A methionine on a helix of the target, a DUF6593 domain-containing protein from Atheliaceae, lies against four side chains of the starting design, a 66-residue minibinder. Every structure and outcome here is computed: a prediction of the complex, not a laboratory measurement, decides how each variant fares.

Target sequence: MPSLSITLENYLPWATKYLDSQGYVLYETRTDIQDGANHTVIQNDRDETIATLHWRDVLPDEIKLKGETKYQSIHGWLHKSHIPLNYDVKVKDDAGRGYIWKGNAPGLLLQLHTAEDDSTPIATFHGSVFLPREDGKDPHQPPARSLATLELTERAQEVRDFVITSFVVLEKGRQITHGVDAMRQTGAVVNASEKTNHPSARKPQSTSD

Starting binder: MPLSEAQELATKFVEVQRELDPDLTAEQLRLIGKLFFDKEKPDIDYSTFEAALDEAIAENDRRNGR

Predicted structure:
Amino acid sequence: MPSLSITLENYLPWATKYLDSQGYVLYETRTDIQDGANHTVIQNDRDETIATLHWRDVLPDEIKLKGETKYQSIHGWLHKSHIPLNYDVKVKDDAGRGYIWKGNAPGLLLQLHTAEDDSTPIATFHGSVFLPREDGKDPHQPPARSLATLELTERAQEVRDFVITSFVVLEKGRQITHGVDAMRQTGAVVNASEKTNHPSARKPQSTSD
Amino acid sequence: MPLSEAQELATKFVEVQRELDPDLTAEQLRLIGKLFFDKEKPDIDYSTFEAALDEAIAENDRRNGR
Repeated sequence: MPSLSITLENYLPWATKYLDSQGYVLYETRTDIQDGANHTVIQNDRDETIATLHWRDVLPDEIKLKGETKYQSIHGWLHKSHIPLNYDVKVKDDAGRGYIWKGNAPGLLLQLHTAEDDSTPIATFHGSVFLPREDGKDPHQPPARSLATLELTERAQEVRDFVITSFVVLEKGRQITHGVDAMRQTGAVVNASEKTNHPSARKPQSTSD
Repeated sequence: MPLSEAQELATKFVEVQRELDPDLTAEQLRLIGKLFFDKEKPDIDYSTFEAALDEAIAENDRRNGR
């Protein structure tokens, strides 16, 4: 089985279509924030919901996988290392086989490994990049961008639904954190030091930094 | 929080997000905006921020010929 290149129609992993090389939709993620819903549904190409993700304000985020009747904490499914500067994220598929997402650090790109092989990834993410500007083009015109891709080896294709679901969770978190950090660097976001993450707060509040 | 501070936050938010990804649509900005608001938890009501965000998106669209 050759490798599979999956293209994101836009670079919002929680609200996009995942396309094969022929443009057919392999997965779709839909996110609903109306009336406090705050959830993402992931559907595959067989009209199946493979996961529902619940993004909670105060409580830990939750996931319900296909075939399960209850939500579980995402932290109970994706296990981040407690070791400083170790950004490995461990996860198991529905058969109990172990995997490690590497590259969950700022500035790196996600790569999936089996637990047994930490040198050669079975899935690799390639972010969207600006392409070189062609000669003679107006220098004030923004450069073209490539679409982001997720490359799956034969091994990753055996657990494709699991790969996509874990990727959506991780890349969503990375993008939101990156966006918050960028806002804080502009000075536009004020840390409300007198507003801490206390249980009695009546409004959404920032944590004390 | 005064309305002008919510408008300032929303304006900067749209500028920052579209600098990171120039192809973001208004709908995508509203989705990211909600997730940003829930993580950052600024001292304003979400409805106030949401209204300011809609205005900021519209102004940014006009400025950039969208």

All mutations are in the binder. Each variant is compared with the parent sequence, the best design so far, and its mutations are carried forward only if it ranks higher.

Say we put p.Phe13Trp into helix 1 and p.Lys39Arg into helix 2. Gain, loss, or no real change in predicted binding? A large loss. In the parent, Phe13 rests on target Met183, and Lys39 on target Ile176 and Val180. The larger replacements may crowd this helix, but the variant cannot be placed reliably, so neither can be singled out.

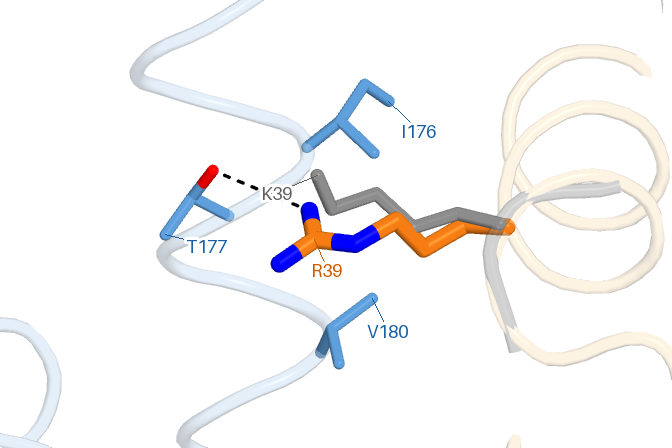
The p.Lys39Arg site, with the old side chain gray, the new one orange, and target Ile176, Thr177 and Val180 blue. Here and below, any dashes link polar atoms that lie close in one sampled model; the description keeps to bonds found in a majority of the models.

Does p.Gln17Asn in helix 1, with p.Lys41Tyr in a loop, compromise binding? No, predicted binding is intact. Shortening residue 17 removes only a faint touch on target Gly179. Lys41 grazes target Asp57, whereas Tyr41 lies against target Val190 and hydrogen-bonds to its backbone, without a net benefit.

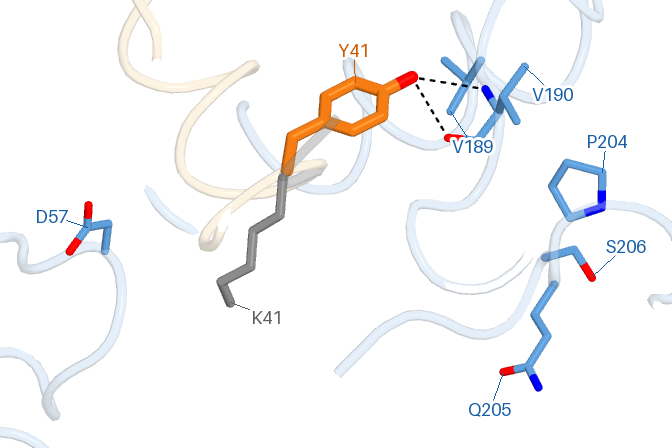
The p.Lys41Tyr site with target Asp57, Val189 and Val190.

Rank p.Gln17Trp plus helix 2's p.Gln28Asp against the parent sequence: which binds more strongly? The variant is predicted to, and becomes the parent. Where glutamine hardly reaches, tryptophan covers target Ile176 and Gly179. Glycine has no side chain, so it plausibly leaves room for a broad ring. Asp28 stays against target Leu12 but loses glutamine's hydrogen bond to target Asn10. Tryptophan seems the likelier contributor, though the pair is not separated.

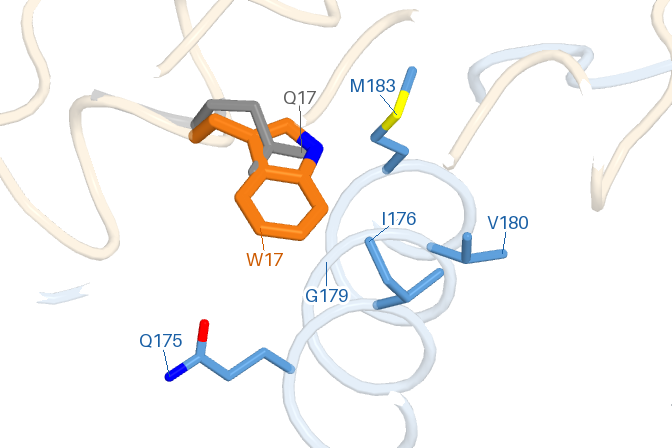
The p.Gln17Trp site with target Gln175, Ile176 and Gly179.

Suppose helix 1 receives p.Leu20Glu. Does predicted binding rise, fall or hold? It falls. The backbone hydrogen bond to target Arg145 remains, and glutamate adds packing and a hydrogen bond with target His178. These contacts do not explain the loss; the cost of stripping water from a carboxylate might.

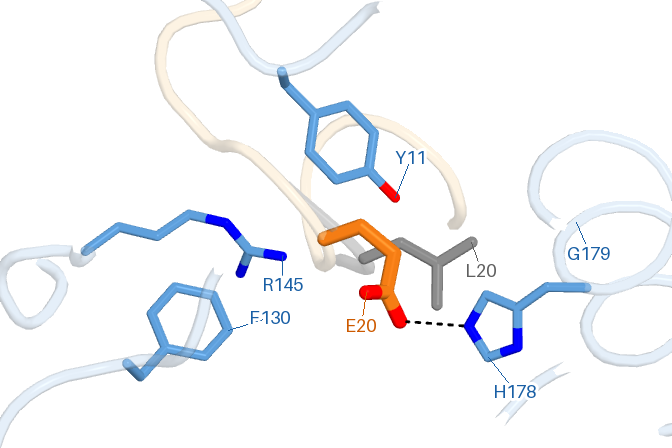
The p.Leu20Glu site with target Arg145 and His178.

Do p.Asp28Ala and p.Lys39Tyr, both in helix 2, compromise binding? Yes, the prediction is weaker. Alanine nearly loses touch with target Leu12. Tyrosine trades lysine's hydrogen bond to target Thr177 for contact with target Ile176 and Val180. Either sacrifice could matter.

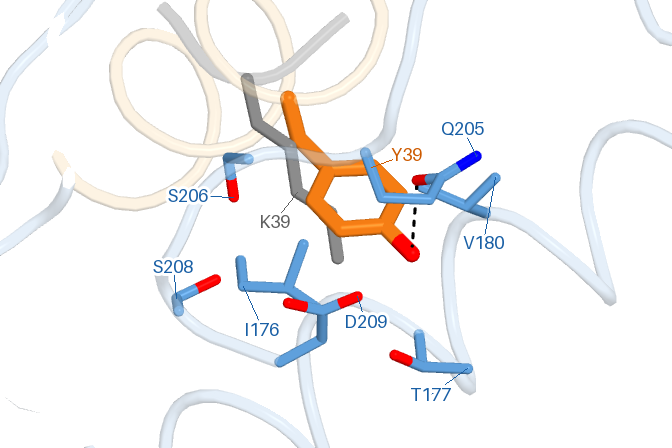
The p.Lys39Tyr site with target Ile176, Thr177 and Val180.

Which should bind more strongly, the parent sequence or p.Leu35Ala in helix 2? The variant, by a large predicted margin, and it becomes the parent. Leucine touches target Trp14, Trp55 and Lys172, while alanine touches just target Ile176. Meanwhile binder Lys12 gains contact with target Met183, and binder Leu31 with target Leu12, although two other contacts lapse. Removing bulk may let the helices settle more comfortably.

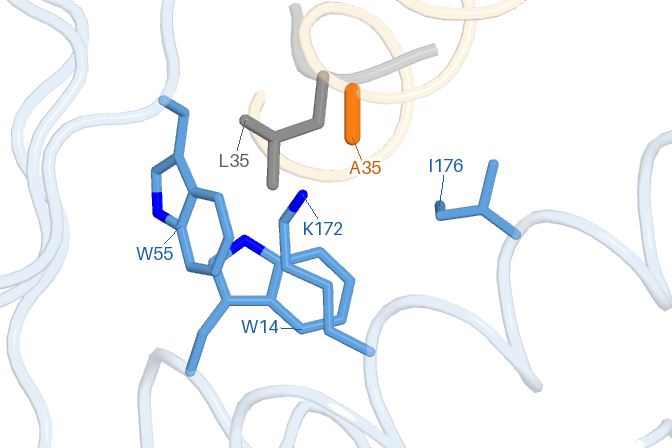
The p.Leu35Ala site with target Trp14, Trp55, Lys172 and Ile176.

Say we introduce p.Val16Met in helix 1 and p.Pro22Lys in the following loop. Gain, loss, or no real change? A predicted loss. Methionine keeps valine's contacts with target Ala182 and Met183 and adds Gly179. Lysine gives up proline's seat on target Phe130 and only brushes Pro142 and Pro143. Losing a rigid ring against an aromatic face may be the cost, though methionine's bulk could contribute.

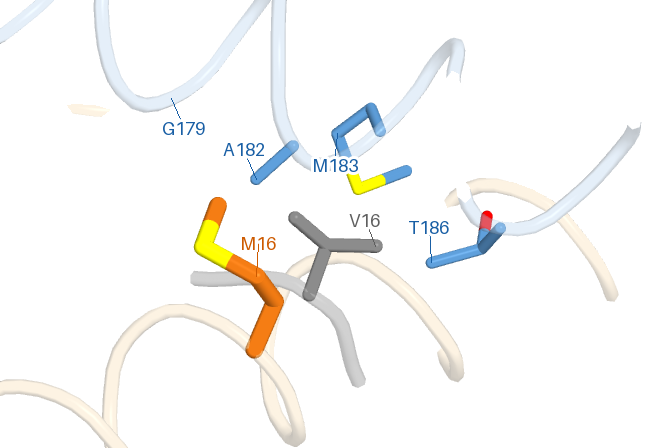
The p.Val16Met site with target Gly179, Ala182 and Met183.

Is binding compromised by p.Glu5Gln in helix 1 with p.Arg30Leu in helix 2? No, it is predicted to hold. Residue 5 has no lasting target contact in either form, and residue 30 only skims target Ile33, so both charges appear dispensable.

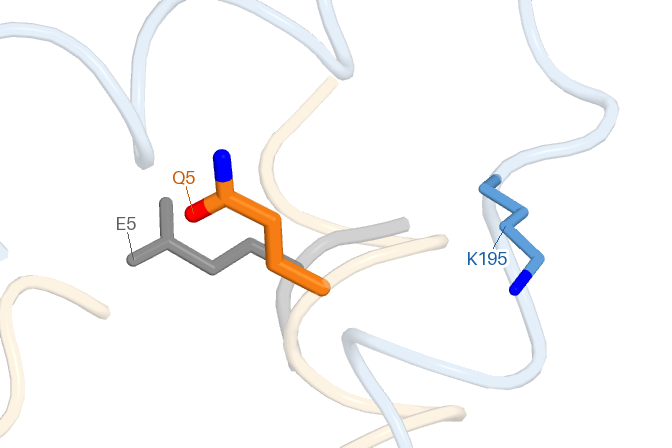
The p.Glu5Gln site with target Lys195.

Set p.Pro2Ser near the N terminus plus p.Leu31Lys in helix 2 against the parent sequence: which binds better? The prediction favors the parent by far. Residue 2 stays clear of the target. Leu31 nestles among target Leu12, Thr31 and Ile33, whereas lysine merely grazes target Trp14, Ala15 and Thr31, and the binder shifts. A charge probably suits this largely nonpolar patch poorly.

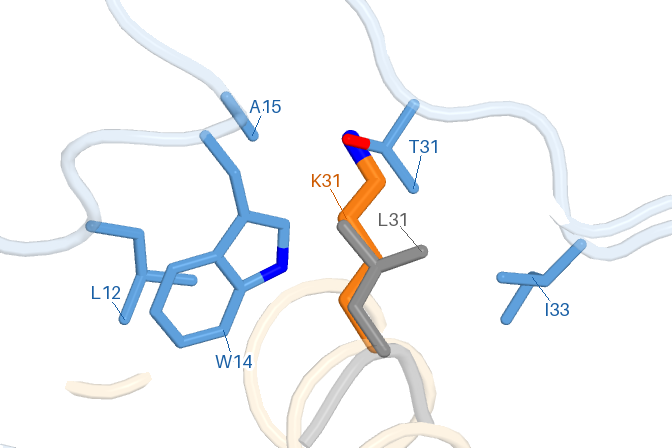
The p.Leu31Lys site with target Leu12, Trp14, Ala15, Thr31 and Ile33.

With p.Lys12Gln in helix 1 and p.Asp28Met in helix 2, does predicted binding rise, fall or hold? It holds. Glutamine, like lysine, leans on target Met183 and hydrogen-bonds to its backbone, which requires no charge. Met28 preserves contact with target Leu12 and also reaches Asn10.

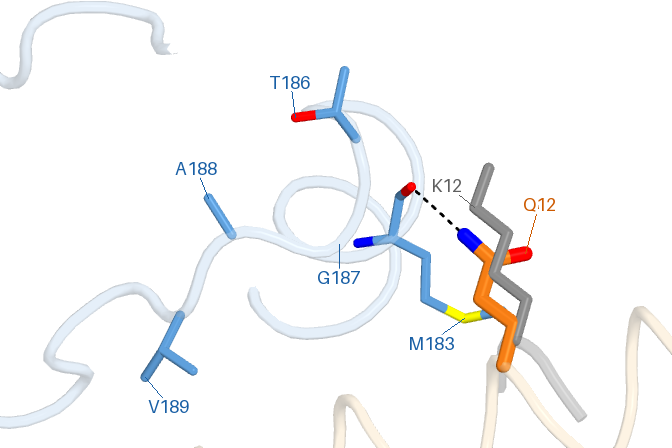
The p.Lys12Gln site with target Met183, Thr186 and Ala188.

Does p.Ile32Leu in helix 2 weaken binding? No, modelled binding is about the same. Both isomers sit against target Leu12 and Trp14, suggesting that this nonpolar spot accepts either branching pattern.

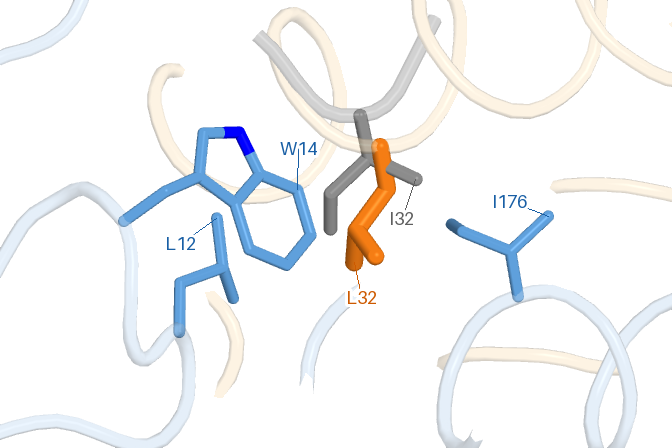
The p.Ile32Leu site with target Leu12 and Trp14.

How does p.Leu31Lys with p.Ala35Thr, both in helix 2, rank against the parent sequence? The parent is predicted to bind far more strongly. Lys31 leaves target Leu12 and Ile33 for Trp14 and a hydrogen bond to the target's Thr31 backbone. Thr35 keeps target Ile176 and bonds to target Asn38, but the binder shifts, and its Lys34 and Asp38 lose their hold on that asparagine. Two large losses now share Lys31, which implicates it without clearing threonine.

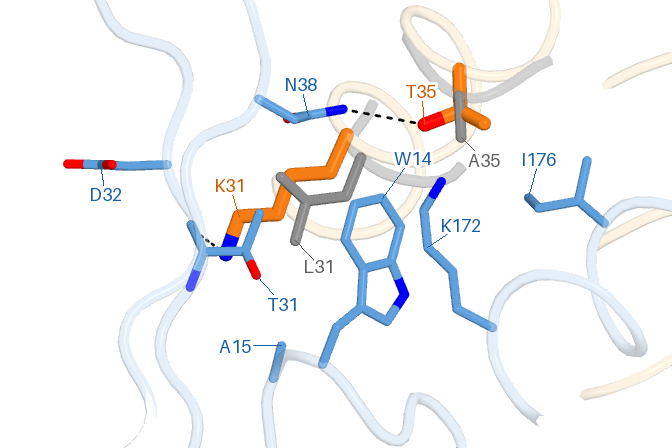
The p.Leu31Lys and p.Ala35Thr sites with target Trp14, Thr31, Asn38 and Ile176.

Say we combine p.Pro2Ala with p.Trp17Tyr. Gain, loss, or no real change? A predicted loss. Residue 2 again makes no lasting contact. Tryptophan spans target Gln175, Ile176 and Gly179, while tyrosine retains only Gly179, so the reach of the double ring probably matters.

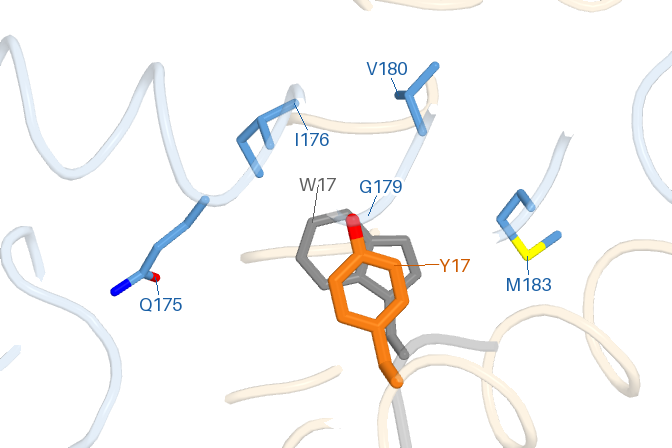
The p.Trp17Tyr site with target Gln175, Ile176 and Gly179.

Do p.Asp23Gly in the loop and p.Glu40Ala in helix 2 compromise binding? No, computed binding is intact. Residue 23 loses its salt bridge to target Arg145, and residue 40 loses one to target Arg184, along with contact on Val180. Such bridges may contribute little because water competes for the charges.

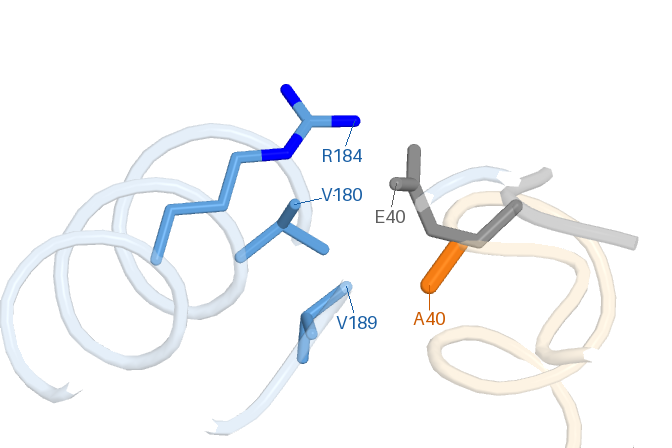
The p.Glu40Ala site with target Val180 and Arg184.

Which binds more strongly, p.Glu8Phe in helix 1 or the parent sequence? Neither; the predictions look equivalent. Glutamate has no stable partner, and phenylalanine finds target Ala188. Binder Lys12 also swaps its packing from target Met183 to Ala188, so contacts may be rearranged more than improved.

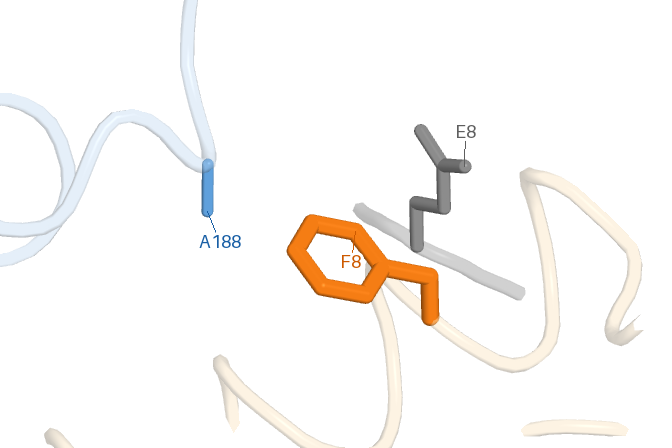
The p.Glu8Phe site with target Ala188.

Suppose we make p.Glu5Arg and p.Asp23Tyr. Is predicted binding stronger, weaker or similar? Similar. Residue 5 remains off the interface. Tyr23 replaces a salt bridge with packing against target Phe130, Pro142, Pro143 and Arg145, plus a hydrogen bond to the Pro143 backbone. Binder Asp21 also loses its bridge to target Arg145, so gains and losses may cancel.

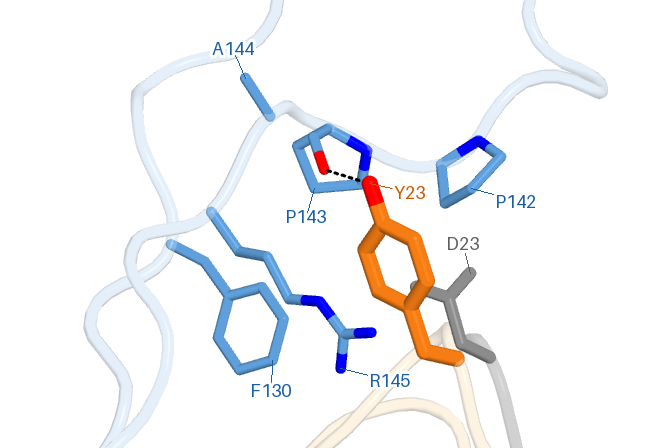
The p.Asp23Tyr site with target Phe130, Pro142, Pro143 and Arg145.

Is binding compromised by p.Asp28Thr with p.Lys34Arg, both in helix 2? No, it is expected to stay level. Threonine maintains contact with target Leu12, and arginine, long and positive like lysine, still lies along target Ile33 and Asn38. A few contacts change elsewhere without evident effect.

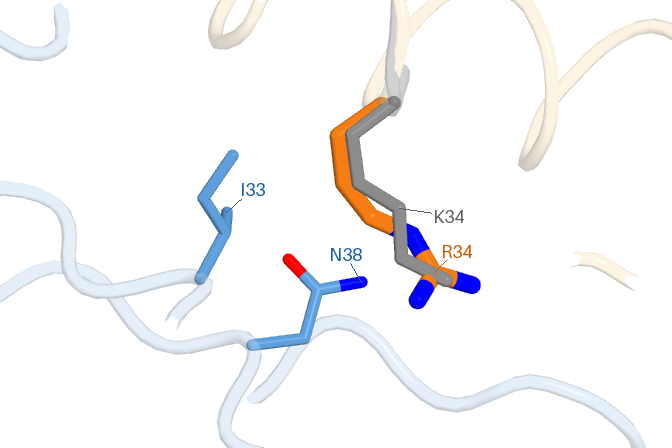
The p.Lys34Arg site with target Ile33 and Asn38.

The best design overall carries p.Gln17Trp, p.Gln28Asp and p.Leu35Ala. It ranks far above the start, with a confidently predicted interface.

Its sequence: MPLSEAQELATKFVEVWRELDPDLTAEDLRLIGKAFFDKEKPDIDYSTFEAALDEAIAENDRRNGR

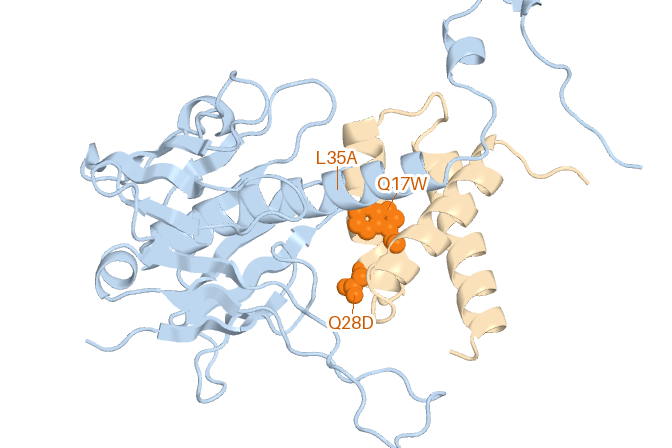
The final complex, with the target pale blue, the binder pale orange, and side chains that differ from the start as orange spheres.

Against this target, the predictions favor well-fitted nonpolar packing. On the binder, that means tryptophan at 17 over target Ile176 and Gly179, a small alanine at 35 beside target Ile176, leucine at 31 among target Leu12, Thr31 and Ile33, and isoleucine or leucine at 32 against target Leu12 and Trp14. The best design also keeps Phe13, Val16 and Phe36 around target Met183, Pro22 on target Phe130, and Lys39 on target Ile176, though none is tested alone. Binder position 28 accepts several side chains that reach target Leu12, and the salt bridges from 23 and 40 appear optional.

The predictions disfavor leucine's bulk at binder position 35 and glutamate at 20. Paired mutations also argue against lysine at 31 and tyrosine in place of Trp17, and more tentatively against arginine or tyrosine at 39. Extra hydrogen bonds or peripheral contacts do not by themselves promise stronger predicted binding.